Researcher: The target is large ribosomal subunit protein uL22 from the Microgenomates group. The site spans helices, loops and nearby strands, and the binder is an antibody Fv.

Target: MEIIAQANSLRISTRKVRLVADAIRDLSVDGALSMLENTSKRGSYVLKKAVDSAVANAVTNSGLKKENLTIKAIEVTEGAFLKRFRPSTRGRVHPYKRRATNIKIILEGEKK

Starting Fv: VH: QVQLVQSGAEVKKPGSSVKVSCKASGGTFSFLVSHWVRQAPGQGLEYLGYIAAELDVTNYNEKFKGRVTITADKSTSTAYMELSSLRSEDTAVYYCARRPTEEYGYYREYWGQGTMVTVSS VL: DVVMTQSPLSLPVTLGQPASISCRSSQSLGESQLKYSLYWFQQRPGQSPRRLIYKLSNLDSGVPDRFSGSGSGTDFTLKISRVEAEDVGVYYCMQALGHMWTFGQGTKLEIK

A model of the two together, with the target as the first chain:
């Protein structure tokens, strides 16, 4: 049984999130949460929230035990660039881009 | 091709310190976790601790707390292990092991060639 | 603290015959956490250790499929279906909690 949690359009560098994701991808759920609590990197905060949400969904909505969950996948992708413009004095617009980062956490577990 | 190259063999007196280096060659610094392991002659593997330098996390085997310090220099892709208050029992080959970022295949694990440290009076 | 206990500590085998190495953890983990916690290493004479198996049963890159890993509860097994001369060396189980490693004592495999 797969449990999915997503966090989309996050305003944080995809590279920063991937560094944290890489550090926890091979850990147990408990190990991952412990490591996320032991680092002050901003990517850890967003990933911890996503993992916590996935665990809560698994426990509350699907009746799984936290100790029976595994991290099946952590997907960190760039979201769409929003090409935006701001007005400038005397008519010319300034183009700028906003980066977005999407996170998808997939947990796996079995009812027992 | 990434290789881990460790510093050369050392002979030390009891009570002194040793610092072993482990440098990644063939690429930029991209290792998330650097582990340190030792092996006394004729004996098994013994874990010392790790550093996750990009996350500012270090952790040590309780047996060695107070004597071991693990650091990293991200600009040179080099990890260090320092062991102080050396005893004859610390005579061993010291290995580094590293896991790269996903960009370099994060399921891979690399080991250095080992550094012999001999503690004798 | 976790203790990993291997048996046998010495394993003489005839070429072409199967070999089996057992490993027991002093710590009971949930079945899903065992999946992320157990590793097997090989150390050939005069060489650095080499990871063979990660996450209980997954073969590392370049490891022949005559190697397999399994286990449940606190009991784990490495099997070699047909021992070859190149398999001589010492085999270690290792349990990872987060990124902290605990090795077994090692099993020396020799050809009779």
């Amino acid at each position: 049984m797969e449990i999915i949690a997503q966090a989309n359009s996050l305003r944080i560098s995809t590279r920063k999130v991937r560094l944290v994701a890489d550090a926890i991808r091979d850990l147990s759920v408990d190990g991952a949460l412990s490591m996320l609590e032991n680092t002050s990197k901003r990517g850890s905060y967003v990933l911890k929230k996503a993992v916590d949400s996935a665990v809560a969904n698994a426990v509350t909505n699907s009746g799984l035990k936290k100790e029976n969950l595994t991290i099946k996948a952590i997907e960190v992708t760039e979201g769409a660039f929003l090409k935006r413009f701001r007005p400038s004095t005397r008519g010319r617009v300034h183009p700028y881009k906003r980066r977005a980062t999407n996170i998808k956490i997939i947990l796996e577990g079995e009812k027992k | 091709q990434v290789q881990l190259v460790q510093s050369g063999a050392e002979v030390k007196k009891p009570g002194s310190s040793v610092k072993v280096s482990c440098k990644a060659s063939g690429g930029t610094f991209s290792f998330l976790v650097s582990h340190w392991v030792r092996q006394a002659p004729g004996q098994g593997l013994e874990y010392l601790g790790y550093i996750a330098a990009e996350l500012d996390v270090t952790n040590y085997n309780e047996k060695f707390k107070g004597r071991v310090t693990i650091t990293a220099d991200k600009s040179t892709s080099t990890a260090y292990m320092e062991l102080s208050s050396l005893r004859s029992e610390d005579t061993a080959v010291y290995y580094c092991a590293r896991r790269p970022t996903e960009e370099y295949g994060y399921y891979r694990e690399y080991w250095g060639q080992g550094t012999m440290v001999t503690v004798s009076s | 603290d976790v203790v990993m206990t291997q048996s046998p500590l010495s394993l003489p085998v005839t070429l072409g015959q199967p070999a089996s190495i057992s490993c027991r953890s002093s710590q009971s983990l949930g079945e899903s956490q065992l999946k992320y916690s157990l590793y097997w290493f090989q150390q050939r004479p005069g060489q650095s250790p080499r990871r063979l198996i990660y996450k209980l049963s997954n073969l590392d890159s370049g490891v022949p499929d005559r190697f397999s890993g399994s286990g449940s509860g606190t009991d784990f097994t490495l099997k070699i279906s047909r021992v070859e001369a190149e398999d001589v060396g010492v085999y270690y189980c290792m349990q990872a909690l987060g990124h902290m490693w605990t090795f077994g004592q090692g099993t020396k495999l020799e050809i009779k």

Modeller: Every structure and outcome here is predicted, and none rests on a binding measurement. Numbering is sequential along each chain. Each candidate is made from, and compared with, the best design so far, called the reference.

Researcher: Heavy-chain T101 grazes target L19 and D22. What does T101N do?

Modeller: It is predicted to be neutral, so the reference stays. Asparagine only brushes D22, suggesting a peripheral position.

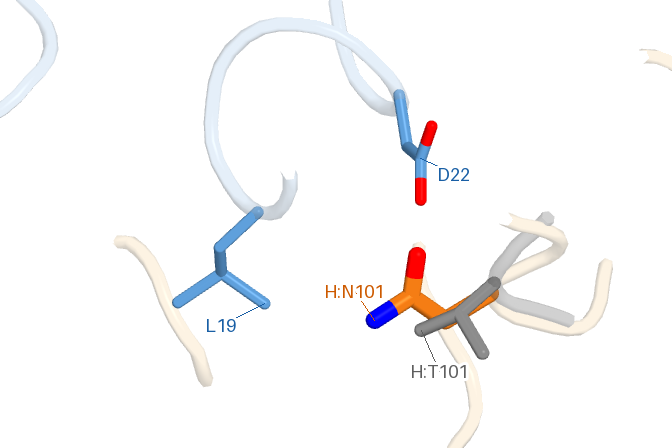
Heavy-chain T101N near target L19 and D22, with the old side chain gray, the new orange and target residues blue. Throughout, dashed lines are the polar contacts of just the one model drawn; some don't hold up in repeat predictions, and the text doesn't count them.

Researcher: Heavy-chain R99 forms a salt bridge with target D26, and Y107 rests against that aspartate. What about R99S with Y107W?

Modeller: The pair ranks level and is not kept. The bridge goes, tryptophan retains the D26 contact, and heavy-chain V57 meets target T39, possibly compensating.

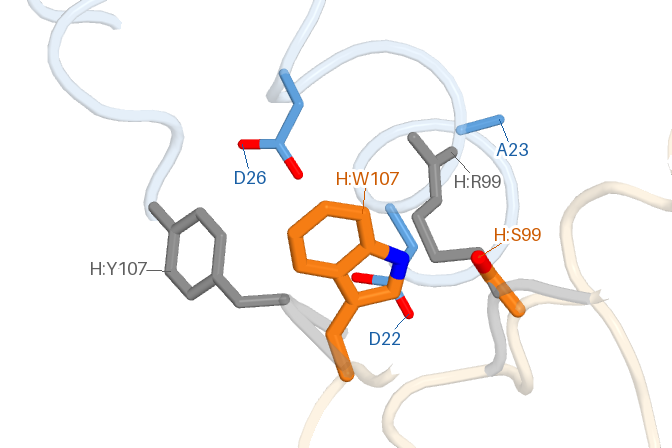
Heavy-chain R99S and Y107W with target D22, A23 and D26.

Researcher: And heavy-chain D56Q, where the aspartate pairs with target K41?

Modeller: It scores below the reference. Glutamine only skims target S40 and K41, so losing the charge attraction probably explains the drop.

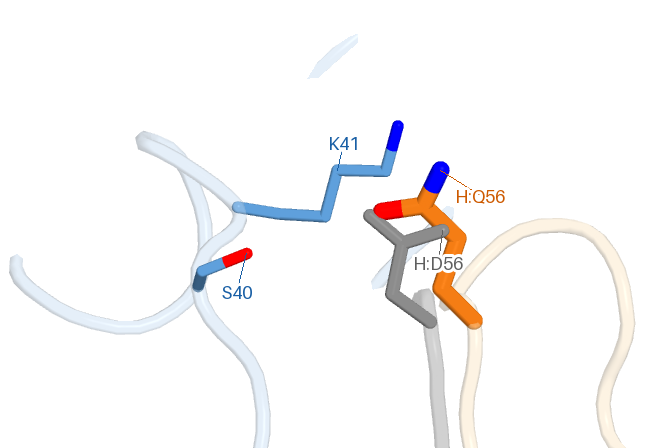
Heavy-chain D56Q with target S40 and K41.

Researcher: Take heavy-chain V57L and T101G with light-chain Y36R. V57 grazes target N38 and T39, T101 is marginal, and Y36 lies against target T70 and I71, hydrogen-bonding to the latter's backbone.

Modeller: The score is about the same, and the reference stands. Leucine reaches target M35 and N38, glycine brushes D22, and arginine keeps the T70 contact and backbone bond. Gains and losses may cancel.

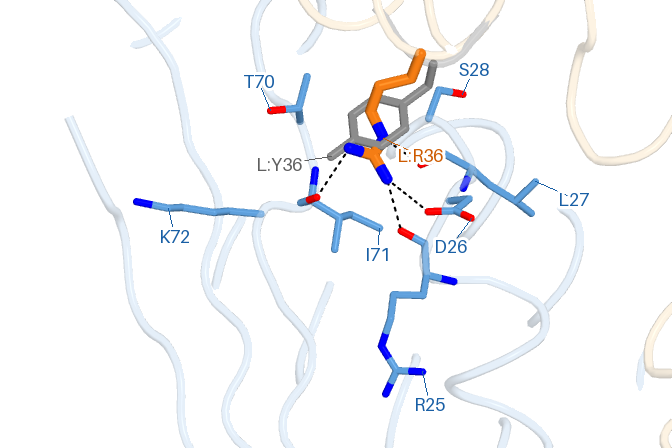
Light-chain Y36R with target R25 to S28 and T70 to K72.

Researcher: Heavy-chain L32, in CDR-H1, leans on target D22. How does L32K fare?

Modeller: It ranks higher and becomes the reference. Lysine keeps that contact and adds a salt bridge to target D26, plausibly suiting this acidic patch. Heavy-chain V57 also settles against target N38 and T39.

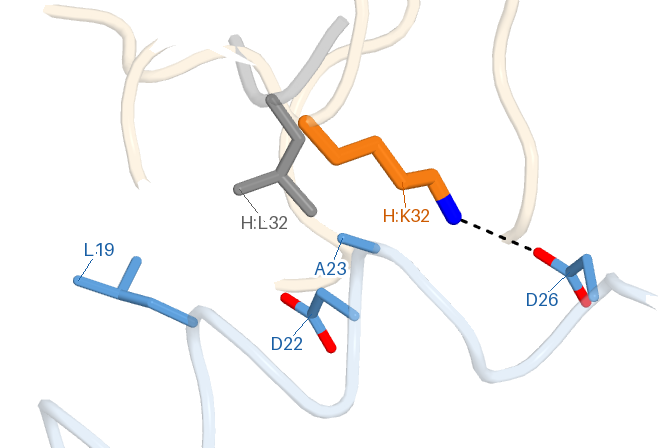
Heavy-chain L32K with target L19, D22, A23 and D26.

Researcher: What of heavy-chain R108E with light-chain H99G? R108 has no stable target contact, while H99 bonds to the target's A23 backbone and touches L27 and M35.

Modeller: This candidate scores far below the reference. Its placement is too uncertain to describe contacts. Removing the histidine could cost an anchor, but the charge reversal may also matter.

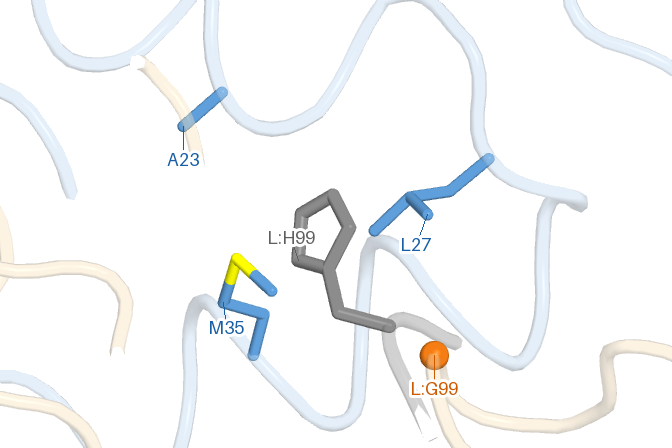
Light-chain H99G with target A23, L27 and M35.

Researcher: Suppose heavy-chain K32L, giving up the bridge to target D26, joins light-chain Y36K and G98E. Y36 contacts target L27, T70 and the I71 backbone, and G98 grazes target L27 and G31.

Modeller: Together they are predicted to be beneficial, and all carry forward. Lysine bonds to the target's R25 and I71 backbones and lies against D26. Glutamate bonds to target S28, and leucine covers D22 and A23. The new hydrogen bonds may outweigh the lost bridge, though no substitution is isolated.

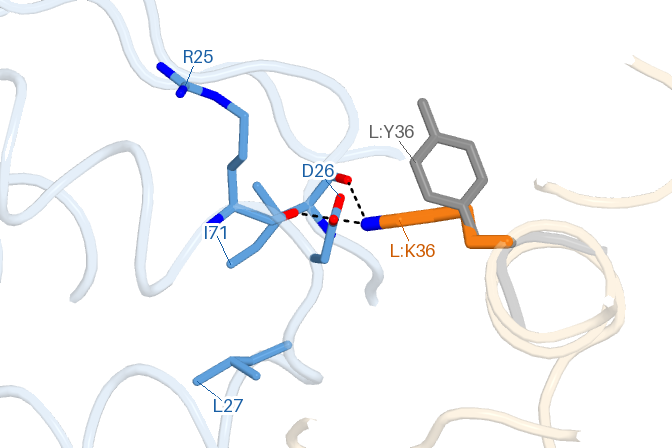
Light-chain Y36K with target R25, D26, L27 and I71, the old binder overlaid on the new pose.

Researcher: Heavy-chain E102 sits against the like-charged target D22, and light-chain G30 makes no lasting contact. What happens with E102Y and G30L?

Modeller: The pair scores above the reference and replaces it. Tyrosine rests on target D22 and leucine on N68 and T70, although heavy-chain R99 loses its bridge. Reduced repulsion and added packing could both contribute.

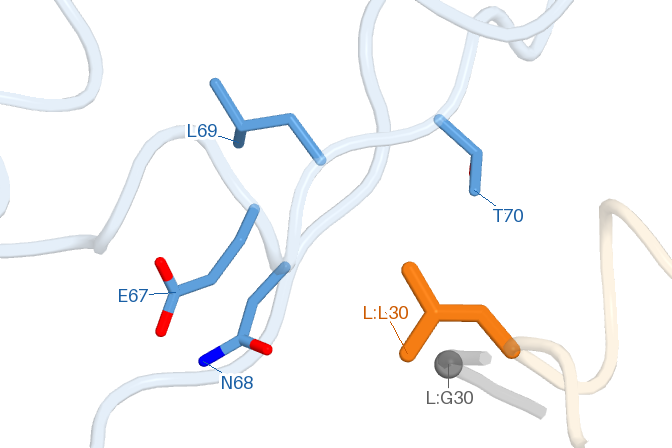
Light-chain G30L with target E67 to T70.

Researcher: How about heavy-chain A52V, at a position without steady contact, plus light-chain L30P, replacing that leucine on target N68 and T70?

Modeller: They rank about level and are not adopted. Valine just reaches target A23, while proline preserves the leucine's contacts, so it may serve similarly there.

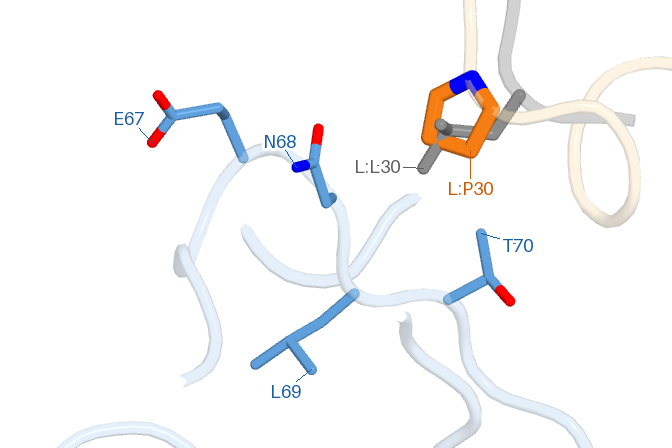
Light-chain L30P with target E67 to T70.

Researcher: Heavy-chain L32 touches target D22 and A23, while light-chain Q33 touches target S28 and bonds to the D26 backbone. What do L32M and Q33N give?

Modeller: A neutral prediction, leaving the reference unchanged. Methionine keeps target D22 and asparagine shifts to T70. New contacts from heavy-chain Y102 to target D22 and R25 may offset the losses.

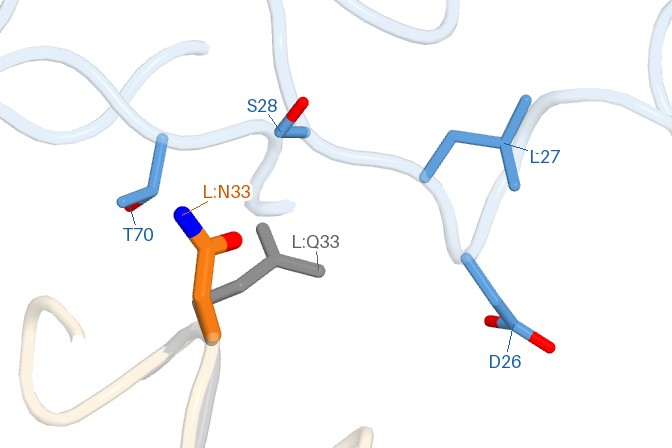
Light-chain Q33N with target D26, L27, S28 and T70.

Researcher: Consider heavy-chain V57L with light-chain L30S and A96M. V57 now touches target M35, L30 covers target N68 and T70, and A96 has no regular partner.

Modeller: That ranks far lower. The new leucine retains target M35, but serine scarcely reaches T70 and methionine only grazes D26. Lost packing, including heavy-chain Y50 on target M35, or the methionine's bulk could be responsible.

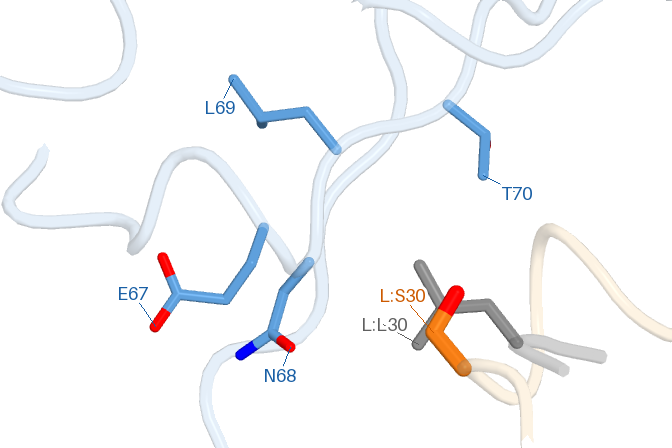
Light-chain L30S with target E67 to T70.

Researcher: And heavy-chain Y107W with light-chain L30D and S32K? Besides the leucine's contacts, this involves hydrogen bonds from Y107 to target D26 and from S32 to target T70.

Modeller: It is inferior by the score. Tryptophan touches target D26 without bonding, aspartate keeps only T70, and lysine bridges to E108. That bridge apparently cannot repay the lost bonds and packing.

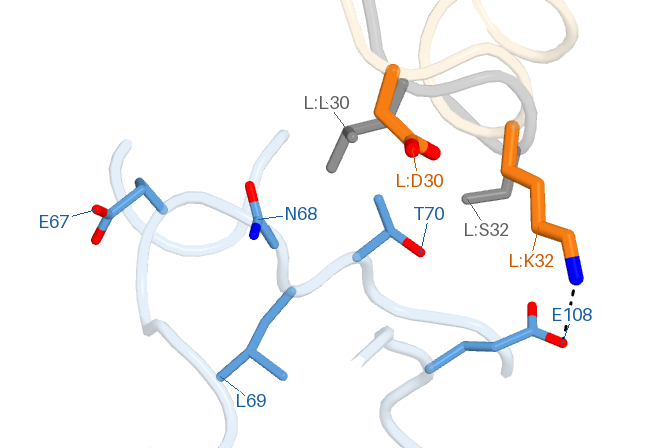
Light-chain L30D and S32K with target E67 to T70 and E108.

Researcher: What does heavy-chain Y102E do alone, taking the ring off target D22?

Modeller: It is predicted to be deleterious. Glutamate gains a salt bridge to target R25 and a backbone hydrogen bond with D22, but brings negative charge beside D22, and several CDR-H2 contacts fade. This isolates a preference for tyrosine, probably in part because it avoids repulsion.

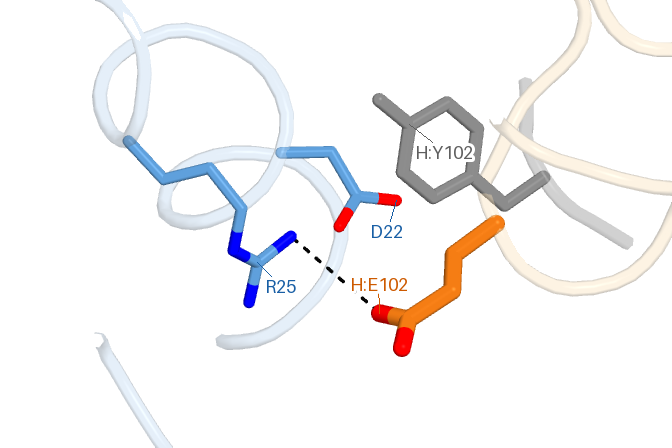
Heavy-chain Y102E with target D22 and R25.

Researcher: Light-chain L34 makes no persistent target contact. What about L34A?

Modeller: It scores alongside the reference, which stays. Alanine makes no steady contact either, consistent with a position outside the interface.

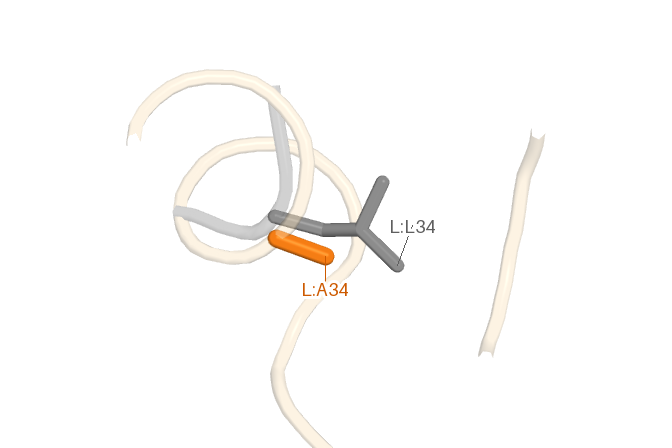
Light-chain L34A, with no target residue close enough to draw.

Researcher: Take heavy-chain L32H and L55F with light-chain L30H. Those leucines respectively touch target D22 and A23, A23 and T39, and N68 and T70, with L55 also making a backbone hydrogen bond to T39.

Modeller: The candidate ranks lower. Heavy-chain H32 bonds to the target's D22 backbone, and light-chain H30 trades target T70 for E110. Phenylalanine spreads over target V20, A23, M35, L36 and T39 but loses the backbone bond. Heavy-chain E103 also loses its bridge to target R15, so wider packing may come at the expense of polar contacts.

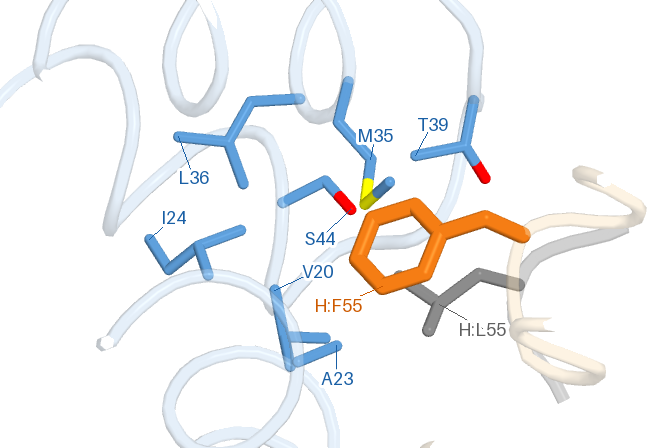
Heavy-chain L55F with target residues including V20, A23, M35, L36 and T39.

Researcher: Heavy-chain E54 lies against target L19. How does E54D do with light-chain L30P, at the contact with target N68 and T70?

Modeller: They score below the reference. Both keep those contacts, and aspartate adds a backbone hydrogen bond with target K41, so local contacts do not explain it. Heavy-chain Y50 and light-chain H99 both leave target M35, which might.

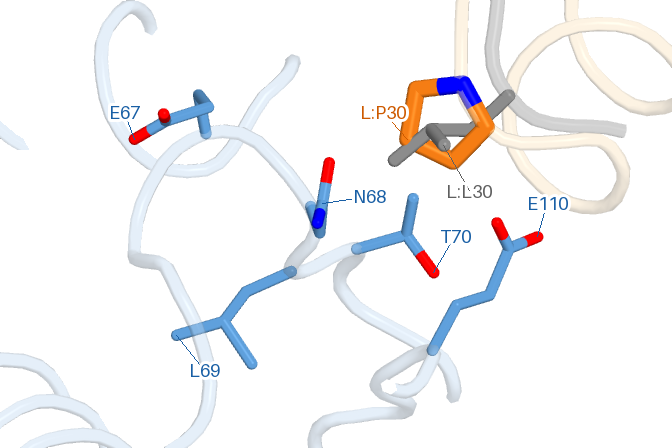
Light-chain L30P with target E67 to T70 and E110.

Researcher: Which design ranks highest overall?

Modeller: The one carrying heavy-chain E102Y and light-chain G30L, Y36K and G98E. It scores far above the start, with a confidently predicted interface.

Its sequence: VH: QVQLVQSGAEVKKPGSSVKVSCKASGGTFSFLVSHWVRQAPGQGLEYLGYIAAELDVTNYNEKFKGRVTITADKSTSTAYMELSSLRSEDTAVYYCARRPTYEYGYYREYWGQGTMVTVSS VL: DVVMTQSPLSLPVTLGQPASISCRSSQSLLESQLKKSLYWFQQRPGQSPRRLIYKLSNLDSGVPDRFSGSGSGTDFTLKISRVEAEDVGVYYCMQALEHMWTFGQGTKLEIK

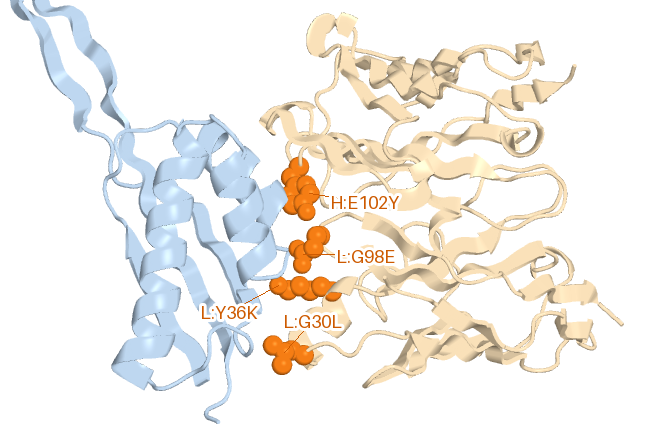
The final complex, with the target pale blue, the binder pale orange and side chains that differ from the start as orange spheres.

Researcher: What does this target want from a binder?

Modeller: The predictions favor hydrogen-bond donors and positive charge around target D26, supplied by heavy-chain Y107 and light-chain K36 and K55. Light-chain K36, E98 and H99 also bond to exposed target backbone. Beside target D22, tyrosine is preferred to glutamate at heavy-chain 102.

They also favor nonpolar or aromatic cover over target A23, M35 and T39, from heavy-chain Y50, L55 and V57 and light-chain H99, plus a nonpolar residue such as leucine at light-chain 30 against target N68 and T70.

They argue against neutralizing heavy-chain D56 where it pairs with target K41. More tentatively, since these substitutions come in combinations, they disfavor polar residues at light-chain 30 and removing the light-chain H99 side chain.